Student: How can a nanobody grip a mostly helical surface where greasy side chains lie among charged ones? The target is prefoldin subunit 6 from Hypocreomycetidae: MSDPQAQLQSAVASRQKLEGQKQENLGVQQEFDRLQDGETIYKLTGPVLLKQDKVEAESTVKGRLDFISSEISRFETQIKETQDKLEKKKTEIIQIQSGAQAAAGGKGKDGQ

The starting nanobody, numbered sequentially rather than by an antibody scheme: EVQLVESGGGLVQAGGSLRLSCVASGITVSDAPLAWYRQPPGNERDWVATIYEDNIRYADSVKGRFTVSRDNAKNTLYLQMNSLEPEDTATYYCWDIFKDIWGQGTLVTVSS

Predicted starting complex, target first:
Amino acid sequence: MSDPQAQLQSAVASRQKLEGQKQENLGVQQEFDRLQDGETIYKLTGPVLLKQDKVEAESTVKGRLDFISSEISRFETQIKETQDKLEKKKTEIIQIQSGAQAAAGGKGKDGQ
Amino acid sequence: EVQLVESGGGLVQAGGSLRLSCVASGITVSDAPLAWYRQPPGNERDWVATIYEDNIRYADSVKGRFTVSRDNAKNTLYLQMNSLEPEDTATYYCWDIFKDIWGQGTLVTVSS
Repeated sequence: MSDPQAQLQSAVASRQKLEGQKQENLGVQQEFDRLQDGETIYKLTGPVLLKQDKVEAESTVKGRLDFISSEISRFETQIKETQDKLEKKKTEIIQIQSGAQAAAGGKGKDGQ
Repeated sequence: EVQLVESGGGLVQAGGSLRLSCVASGITVSDAPLAWYRQPPGNERDWVATIYEDNIRYADSVKGRFTVSRDNAKNTLYLQMNSLEPEDTATYYCWDIFKDIWGQGTLVTVSS
């Protein structure tokens, strides 16, 4: 049992959060691309800076971007499907209202 | 403070099964995107599986053999590994994708 309006709001919020994470990690990836051979990378682990292997760090960012892109695609599909459901319901309501209006209008006075 | 602690690794014969645990603190496992990665000896870390909310994705090499689950009451992520092959020999890590926190890993050795 689901509420399409609530589903839509949740999916949009989730996609927006993931888009922010995507931009953050693309920025990190670009910084790795600027590094020269032999430059040292550090990762903040709690209060301590630890030296980090560049290849491992790049692989981690790629893994995070792959996850983010996959989830954004999934939520975009969910948003589209939920929007279609809501639009179909709106169209059905309009058709029922239009039919009722036409029926009421057909009861108008003759020869007037 | 976010911590992830893996356990359950060991020596197992090919065709065998093993269940790994990742106990989390500082996060709620049902709320965080979490992943299993593995690092074969002398190689880079390879993605194994990812869970976020109710969506679980697997690497092609483990589909049908590995299953991810979680126990929210114990705040624990599991990896059930069946039909193990020598190529599954690796140190297995759990990873909090957004916080970029890794556990220390648990070694799985699959003998032929």

Tutor: It must cover hydrocarbon without stranding charges. Initially, binder Pro33, Thr50, Tyr52, Ile97 and Phe98 surround target Phe67, while binder Asp100 pairs with target Lys43 and Arg64. All structures and binding outcomes here are computed predictions, not measurements.

Student: Is it true that I97V+F98M+D100E, in CDR3, would leave binding unaffected?

Tutor: No, predicted binding drops sharply, with no reliable pose. The trial disturbs nonpolar contacts around target Phe67 and both of binder Asp100's salt bridges, so blame is unassigned.

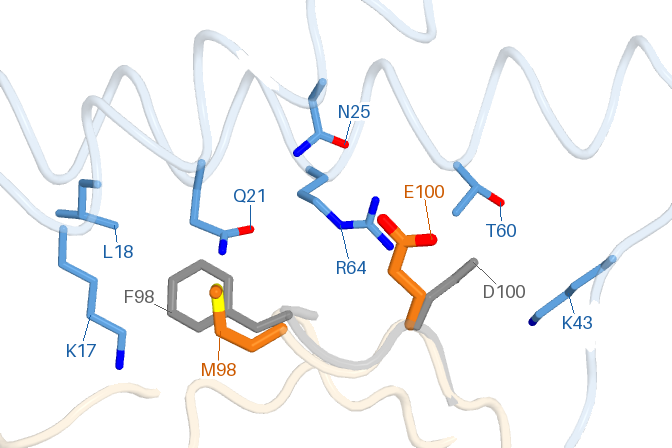
F98M+D100E overlaid on the earlier pose near target Leu18, Lys43 and Arg64, with old side chains gray, new ones orange and target residues blue. Dashes in these pictures mark polar contacts in a single prediction; the description keeps to bonds found in a majority of the models.

Student: Is I97V alone harmful or helpful?

Tutor: Very harmful, apparently: no credible complex is predicted. Binder Ile97 rests against target Arg64 and Phe67, its backbone hydrogen-bonding to Arg64. Valine is one carbon shorter and may underfill that space.

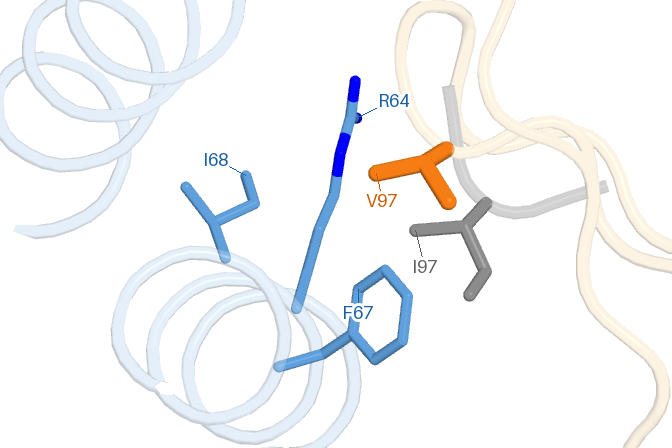
I97V beside target Arg64, Phe67 and Ile68.

Student: Does F98W leave binding unchanged?

Tutor: No, predicted binding goes up, and this becomes the best design so far. Tryptophan keeps phenylalanine's contacts with target Leu18, Gln21, Phe67 and Ile68 and adds Arg64. The broader ring probably covers more surface, although binder Tyr52 loses touch with target Glu71.

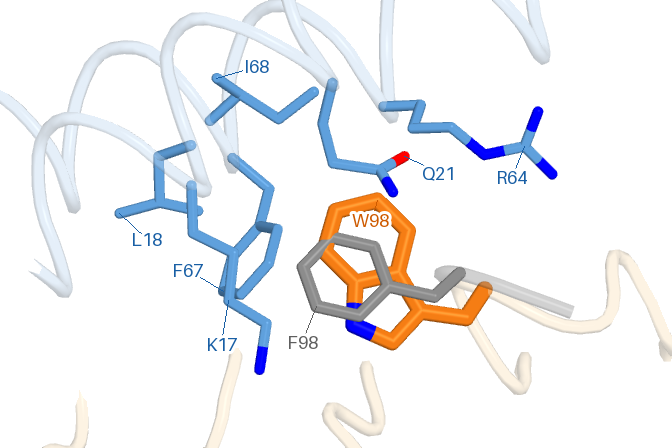
F98W among target Leu18, Gln21, Arg64, Phe67 and Ile68.

Student: Where does T50D+Y52W+E53L+N55G, in CDR2, stand against that design?

Tutor: Ahead, by prediction, so all four replacements carry forward. Binder Asp50 still meets target Phe67. Trp52 extends from there to target Leu18, Glu71 and Phe75, with a backbone hydrogen bond to Arg74. Binder Leu53 only grazes the target, and Gly55 gives up asparagine's hydrogen bond to target Glu71. Binder Asp54 gains a salt bridge to target Arg74, perhaps because glycine lets the loop turn differently, but no replacement is isolated.

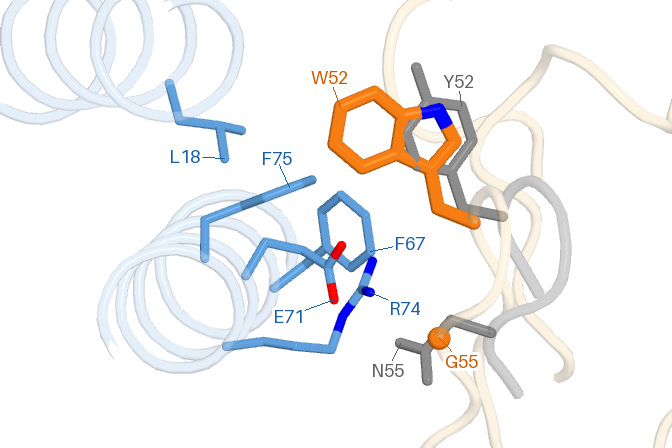
Y52W+N55G near target Phe67, Glu71, Arg74 and Phe75.

Student: Would D50E+L53I+D54N+D100V leave binding unaffected?

Tutor: No, predicted binding falls steeply, and the pose is uncertain. Binder Asp54 and Asp100 lose the charges that pair with target Arg74 and Lys43, a plausible cost, though the other replacements may matter too.

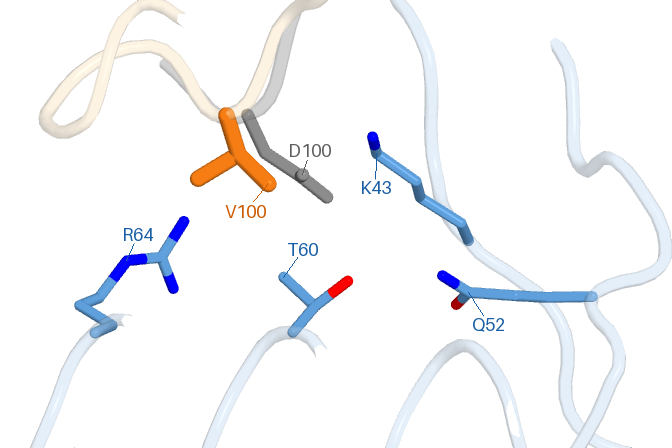
D100V overlaid on the earlier pose near target Lys43 and Arg64.

Student: Is K99N harmful or helpful?

Tutor: Neither, apparently: predicted binding is about level, and Lys99 stays. This CDR3 lysine has no stable target partner, and asparagine merely brushes target Arg64, so little seems at stake.

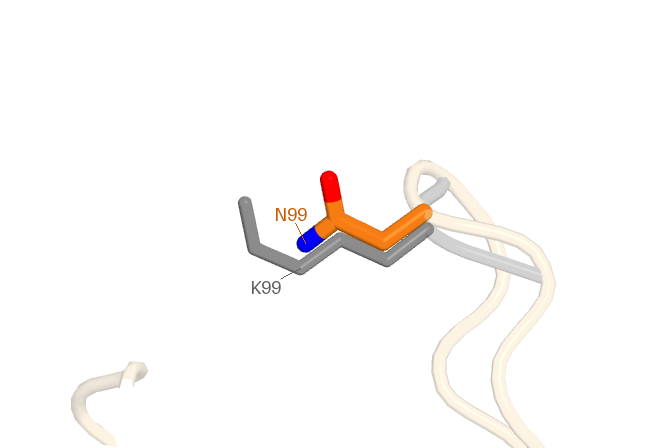
K99N, with no target residue near enough to draw.

Student: Does D50M+L53P+G55S+D100L leave binding unchanged?

Tutor: No, it goes far down in the prediction, without a dependable pose. Leucine cannot replace binder Asp100's salt bridge to target Lys43, and adding proline while removing glycine could distort CDR2.

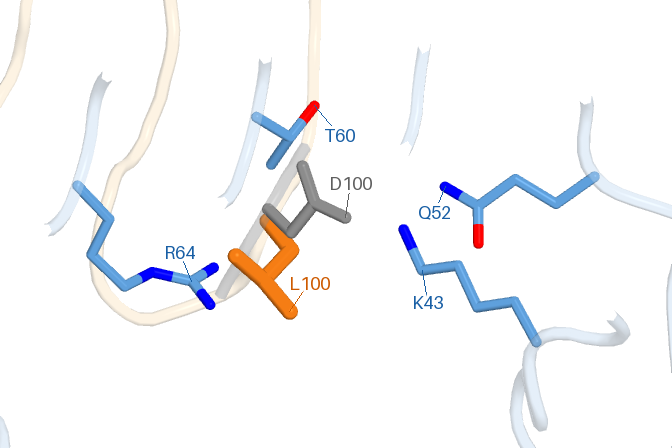
D100L overlaid on the earlier pose near target Lys43 and Arg64.

Student: Where does L53I alone stand?

Tutor: Far behind, with no convincing complex predicted. Binder Leu53 only skims target Arg74 and Phe75, so contacts don't explain this. Isoleucine's branching next to the backbone may strain the loop. This replacement could also account for the earlier loss that included it.

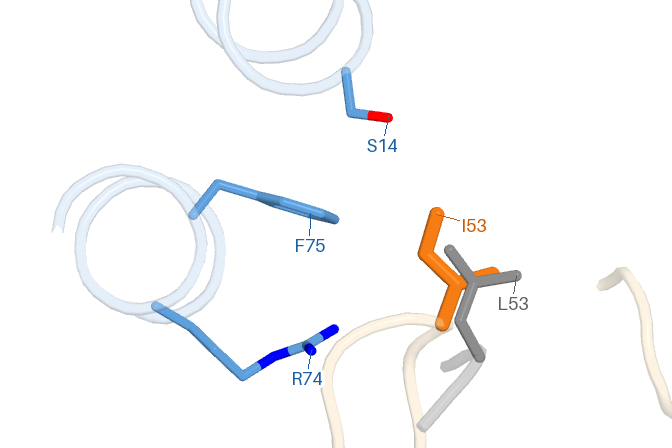
L53I overlaid on the earlier pose near target Ser14, Arg74 and Phe75.

Student: Is it true that P33V+G55L+I97Y would leave binding unaffected?

Tutor: No, expected binding drops heavily, and placement is unreliable. Binder Pro33, in CDR1, and Ile97 both touch target Phe67. Tyrosine may crowd that spot, or leucine may restrict the loop at binder position 55.

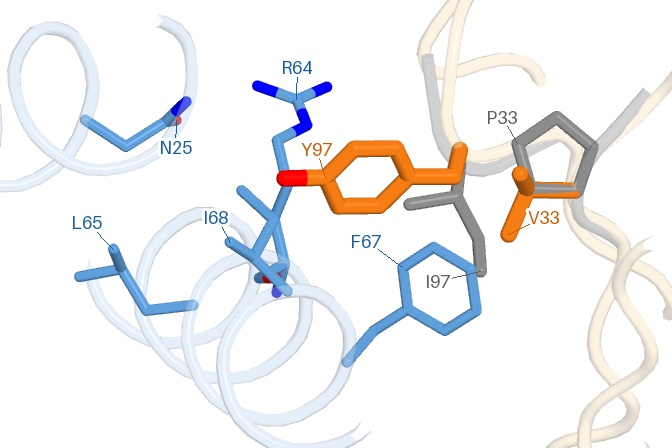
P33V+I97Y overlaid on the earlier pose near target Arg64 and Phe67.

Student: Is D54W+G55T+W98I harmful or helpful?

Tutor: Very harmful, the predictions suggest, with no trustworthy pose. The binder gives up its charge opposite target Arg74, its flexible glycine, and the ring spanning target Leu18 to Ile68. Any could matter.

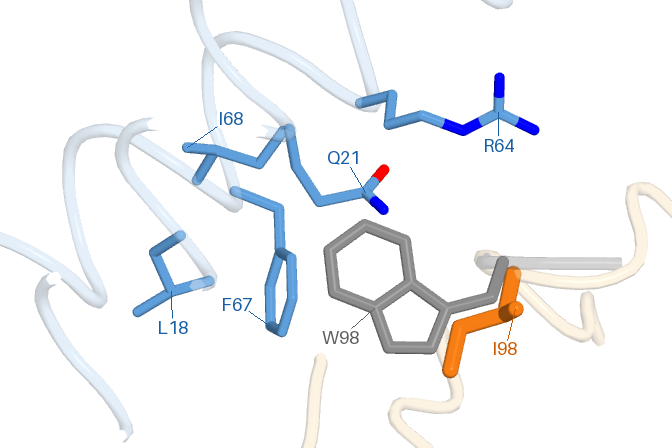
W98I overlaid on the earlier pose near target Leu18, Phe67 and Ile68.

Student: Does D50T+W52Y+W98F leave binding unchanged?

Tutor: No, predicted binding goes far down. The pose shifts: binder Thr50 leaves target Phe67, binder Tyr52 retains only target Phe75, and binder Phe98 misses target Gln21 and Arg64. Binder Asp100 also loses its backbone hydrogen bond to target Lys43. All three residues were in the starting design, so their setting seems to matter.

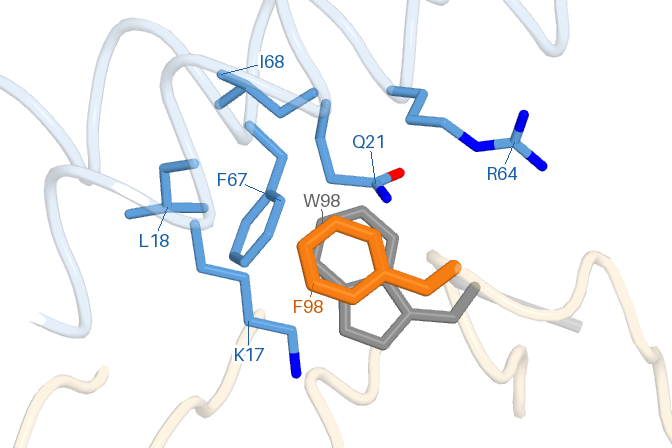
W98F near target Leu18, Phe67 and Ile68.

Student: Where does P33L+W52F+W95E+D100W stand?

Tutor: Far behind in predicted binding, with no settled pose. Binder Trp95, in CDR3, lies against target Thr60, Gly63 and Arg64, which glutamate would probably cover poorly. The salt bridge to target Lys43 is also forfeited, and two neighbors of target Phe67 change, so causes are entangled.

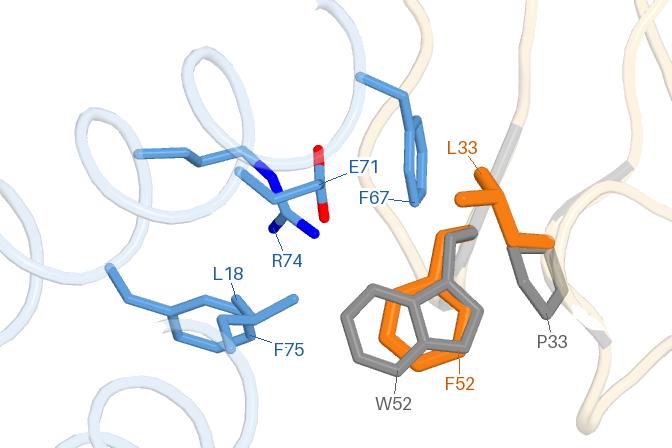
P33L+W52F overlaid on the earlier pose near target Phe67 and Phe75.

Student: Would D50A+L53Q+D54N+D100N leave binding unaffected?

Tutor: No, predicted binding drops. Binder Ala50 still touches target Phe67, and binder Gln53 is peripheral. But Asn54 loses target Arg74, and Asn100 trades target Lys43 for a hydrogen bond to Thr60. Amides resemble the acids in shape, which suggests that the missing charges contribute.

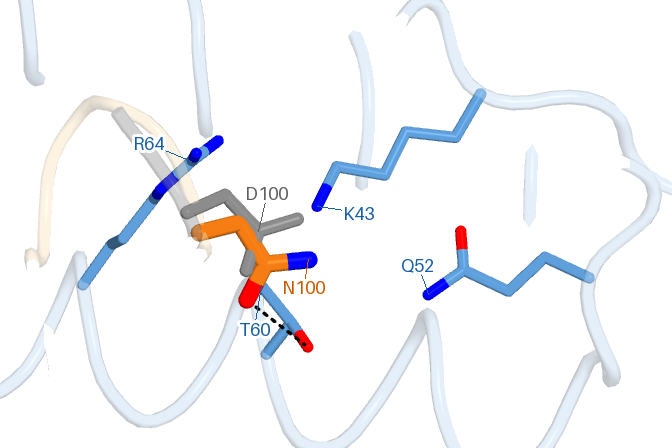
D100N near target Lys43 and Thr60.

Student: Is P33A+W52Y+W98F harmful or helpful?

Tutor: Helpful, apparently: predicted binding rises, making this the best design so far. Binder Ala33 still meets target Phe67. Tyr52 keeps tryptophan's contacts except target Leu18, Phe98 keeps all its predecessor's, and binder Asp100 regains its salt bridge to target Arg64. The same two ring replacements fared badly with Pro33 and Thr50, so Ala33, Asp50 or both probably help seat them.

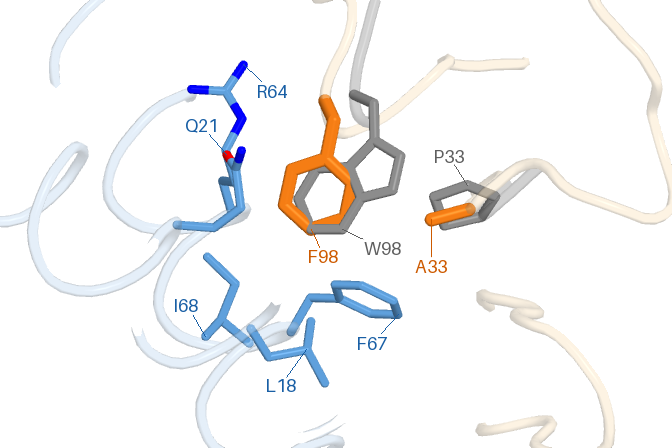
P33A+W98F near target Leu18, Arg64 and Phe67.

Student: Does Y52R+R57G+F98Y leave binding unchanged?

Tutor: No, modelled binding plunges, and the pose is doubtful. Binder Arg52 would bring positive charge near target Arg74, glycine removes the CDR2 side chain touching target Ser70, and Tyr98 adds a hydroxyl at a largely greasy patch. Each is a possible cause.

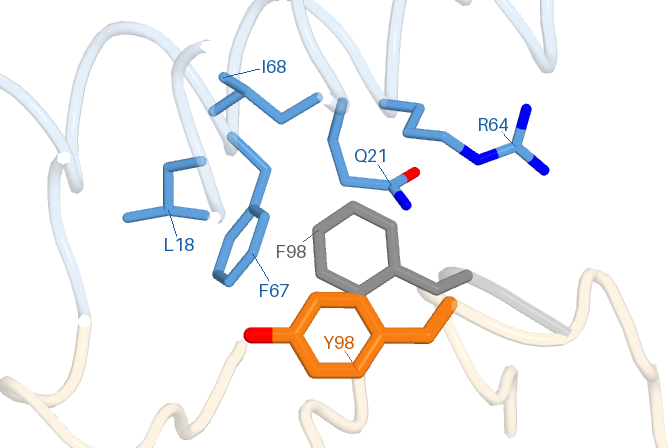
F98Y overlaid on the earlier pose near target Leu18, Phe67 and Ile68.

Student: Where does I97D stand?

Tutor: Far behind, with no reliable complex predicted. Although target Arg64 is positive, binder Ile97 offers nonpolar contact to it and to Phe67. Aspartate probably fills the space poorly and is costly to bury.

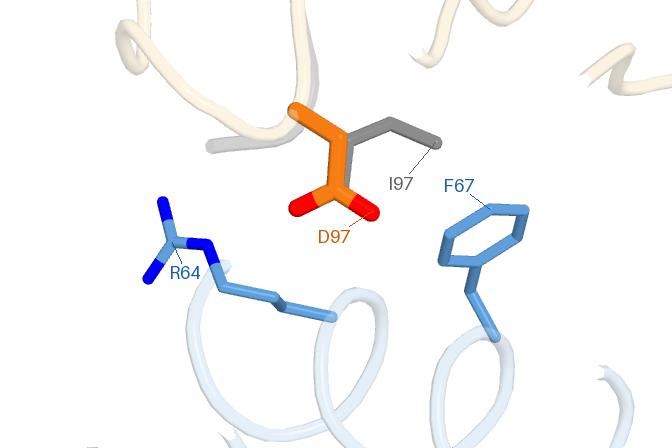
I97D overlaid on the earlier pose beside target Arg64 and Phe67.

Student: Is it true that Y52Q+D54E+W95Y+F98Y would leave binding unaffected?

Tutor: No, predicted binding falls sharply, leaving the pose unresolved. Glutamine removes the ring touching target Phe67 and Phe75, the acid facing target Arg74 lengthens, and both CDR3 rings change. Binder Tyr98 again accompanies a loss, but never appears alone.

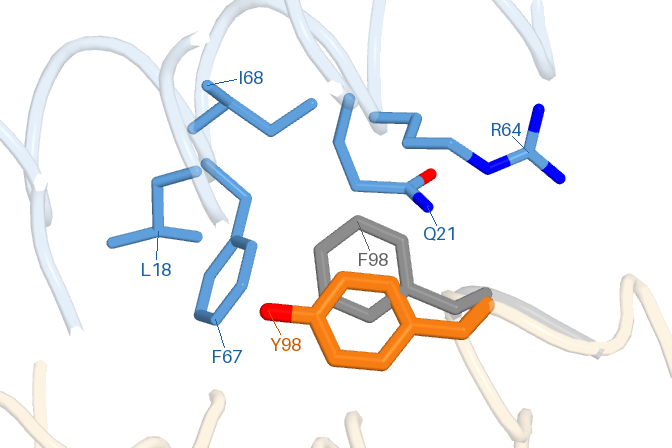
F98Y overlaid on the earlier pose near target Gln21, Arg64 and Phe67.

Student: Is F98G harmful or helpful?

Tutor: Very harmful, by prediction. The ring's contacts vanish and the binder shifts, with Gly98's backbone hydrogen-bonding to target Ser14 and binder Asp100 losing target Arg64. The ring appears to anchor the loop.

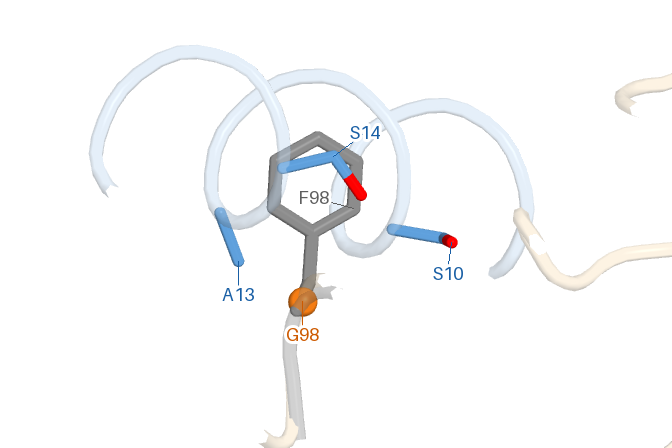
F98G, with the old binder overlaid on the new pose, near target Ser10, Ala13 and Ser14.

Student: Which design is best overall?

Tutor: The one carrying P33A+T50D+E53L+N55G relative to the start, with far better predicted binding and a confidently modelled interface: EVQLVESGGGLVQAGGSLRLSCVASGITVSDAALAWYRQPPGNERDWVADIYLDGIRYADSVKGRFTVSRDNAKNTLYLQMNSLEPEDTATYYCWDIFKDIWGQGTLVTVSS

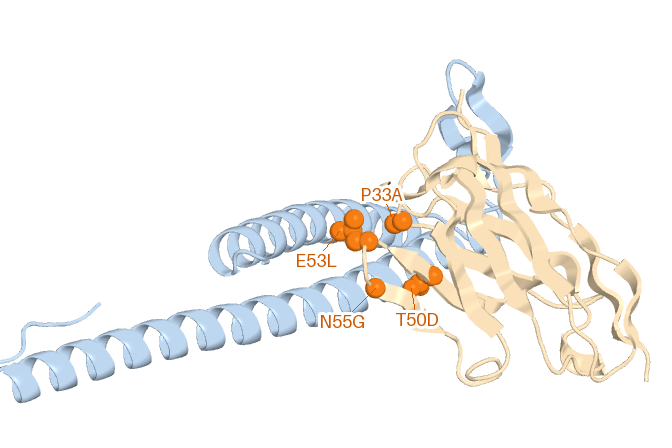
The final complex, with the target pale blue, the binder pale orange and side chains differing from the start as orange spheres.

Student: What does this target want from a binder?

Tutor: The predictions favor close nonpolar cover around target Phe67, flanked by acids. On the binder, that means isoleucine at 97 and an aromatic ring at 98 reaching target Leu18 and Ile68. Another ring at 52 covers target Phe75, and Trp95 covers target Thr60 and Arg64. Tryptophan can serve at 52 and 98, but the best combination uses tyrosine and phenylalanine with Ala33 and Asp50.

They also favor binder Asp54 opposite target Arg74 and Asp100 opposite target Lys43 and Arg64, with Leu53 and Gly55 in CDR2, though evidence for the acids and glycine comes from combined replacements. They disfavor shortening or charging binder position 97, removing the ring at 98, isoleucine at 53, and combinations that neutralize those two acids.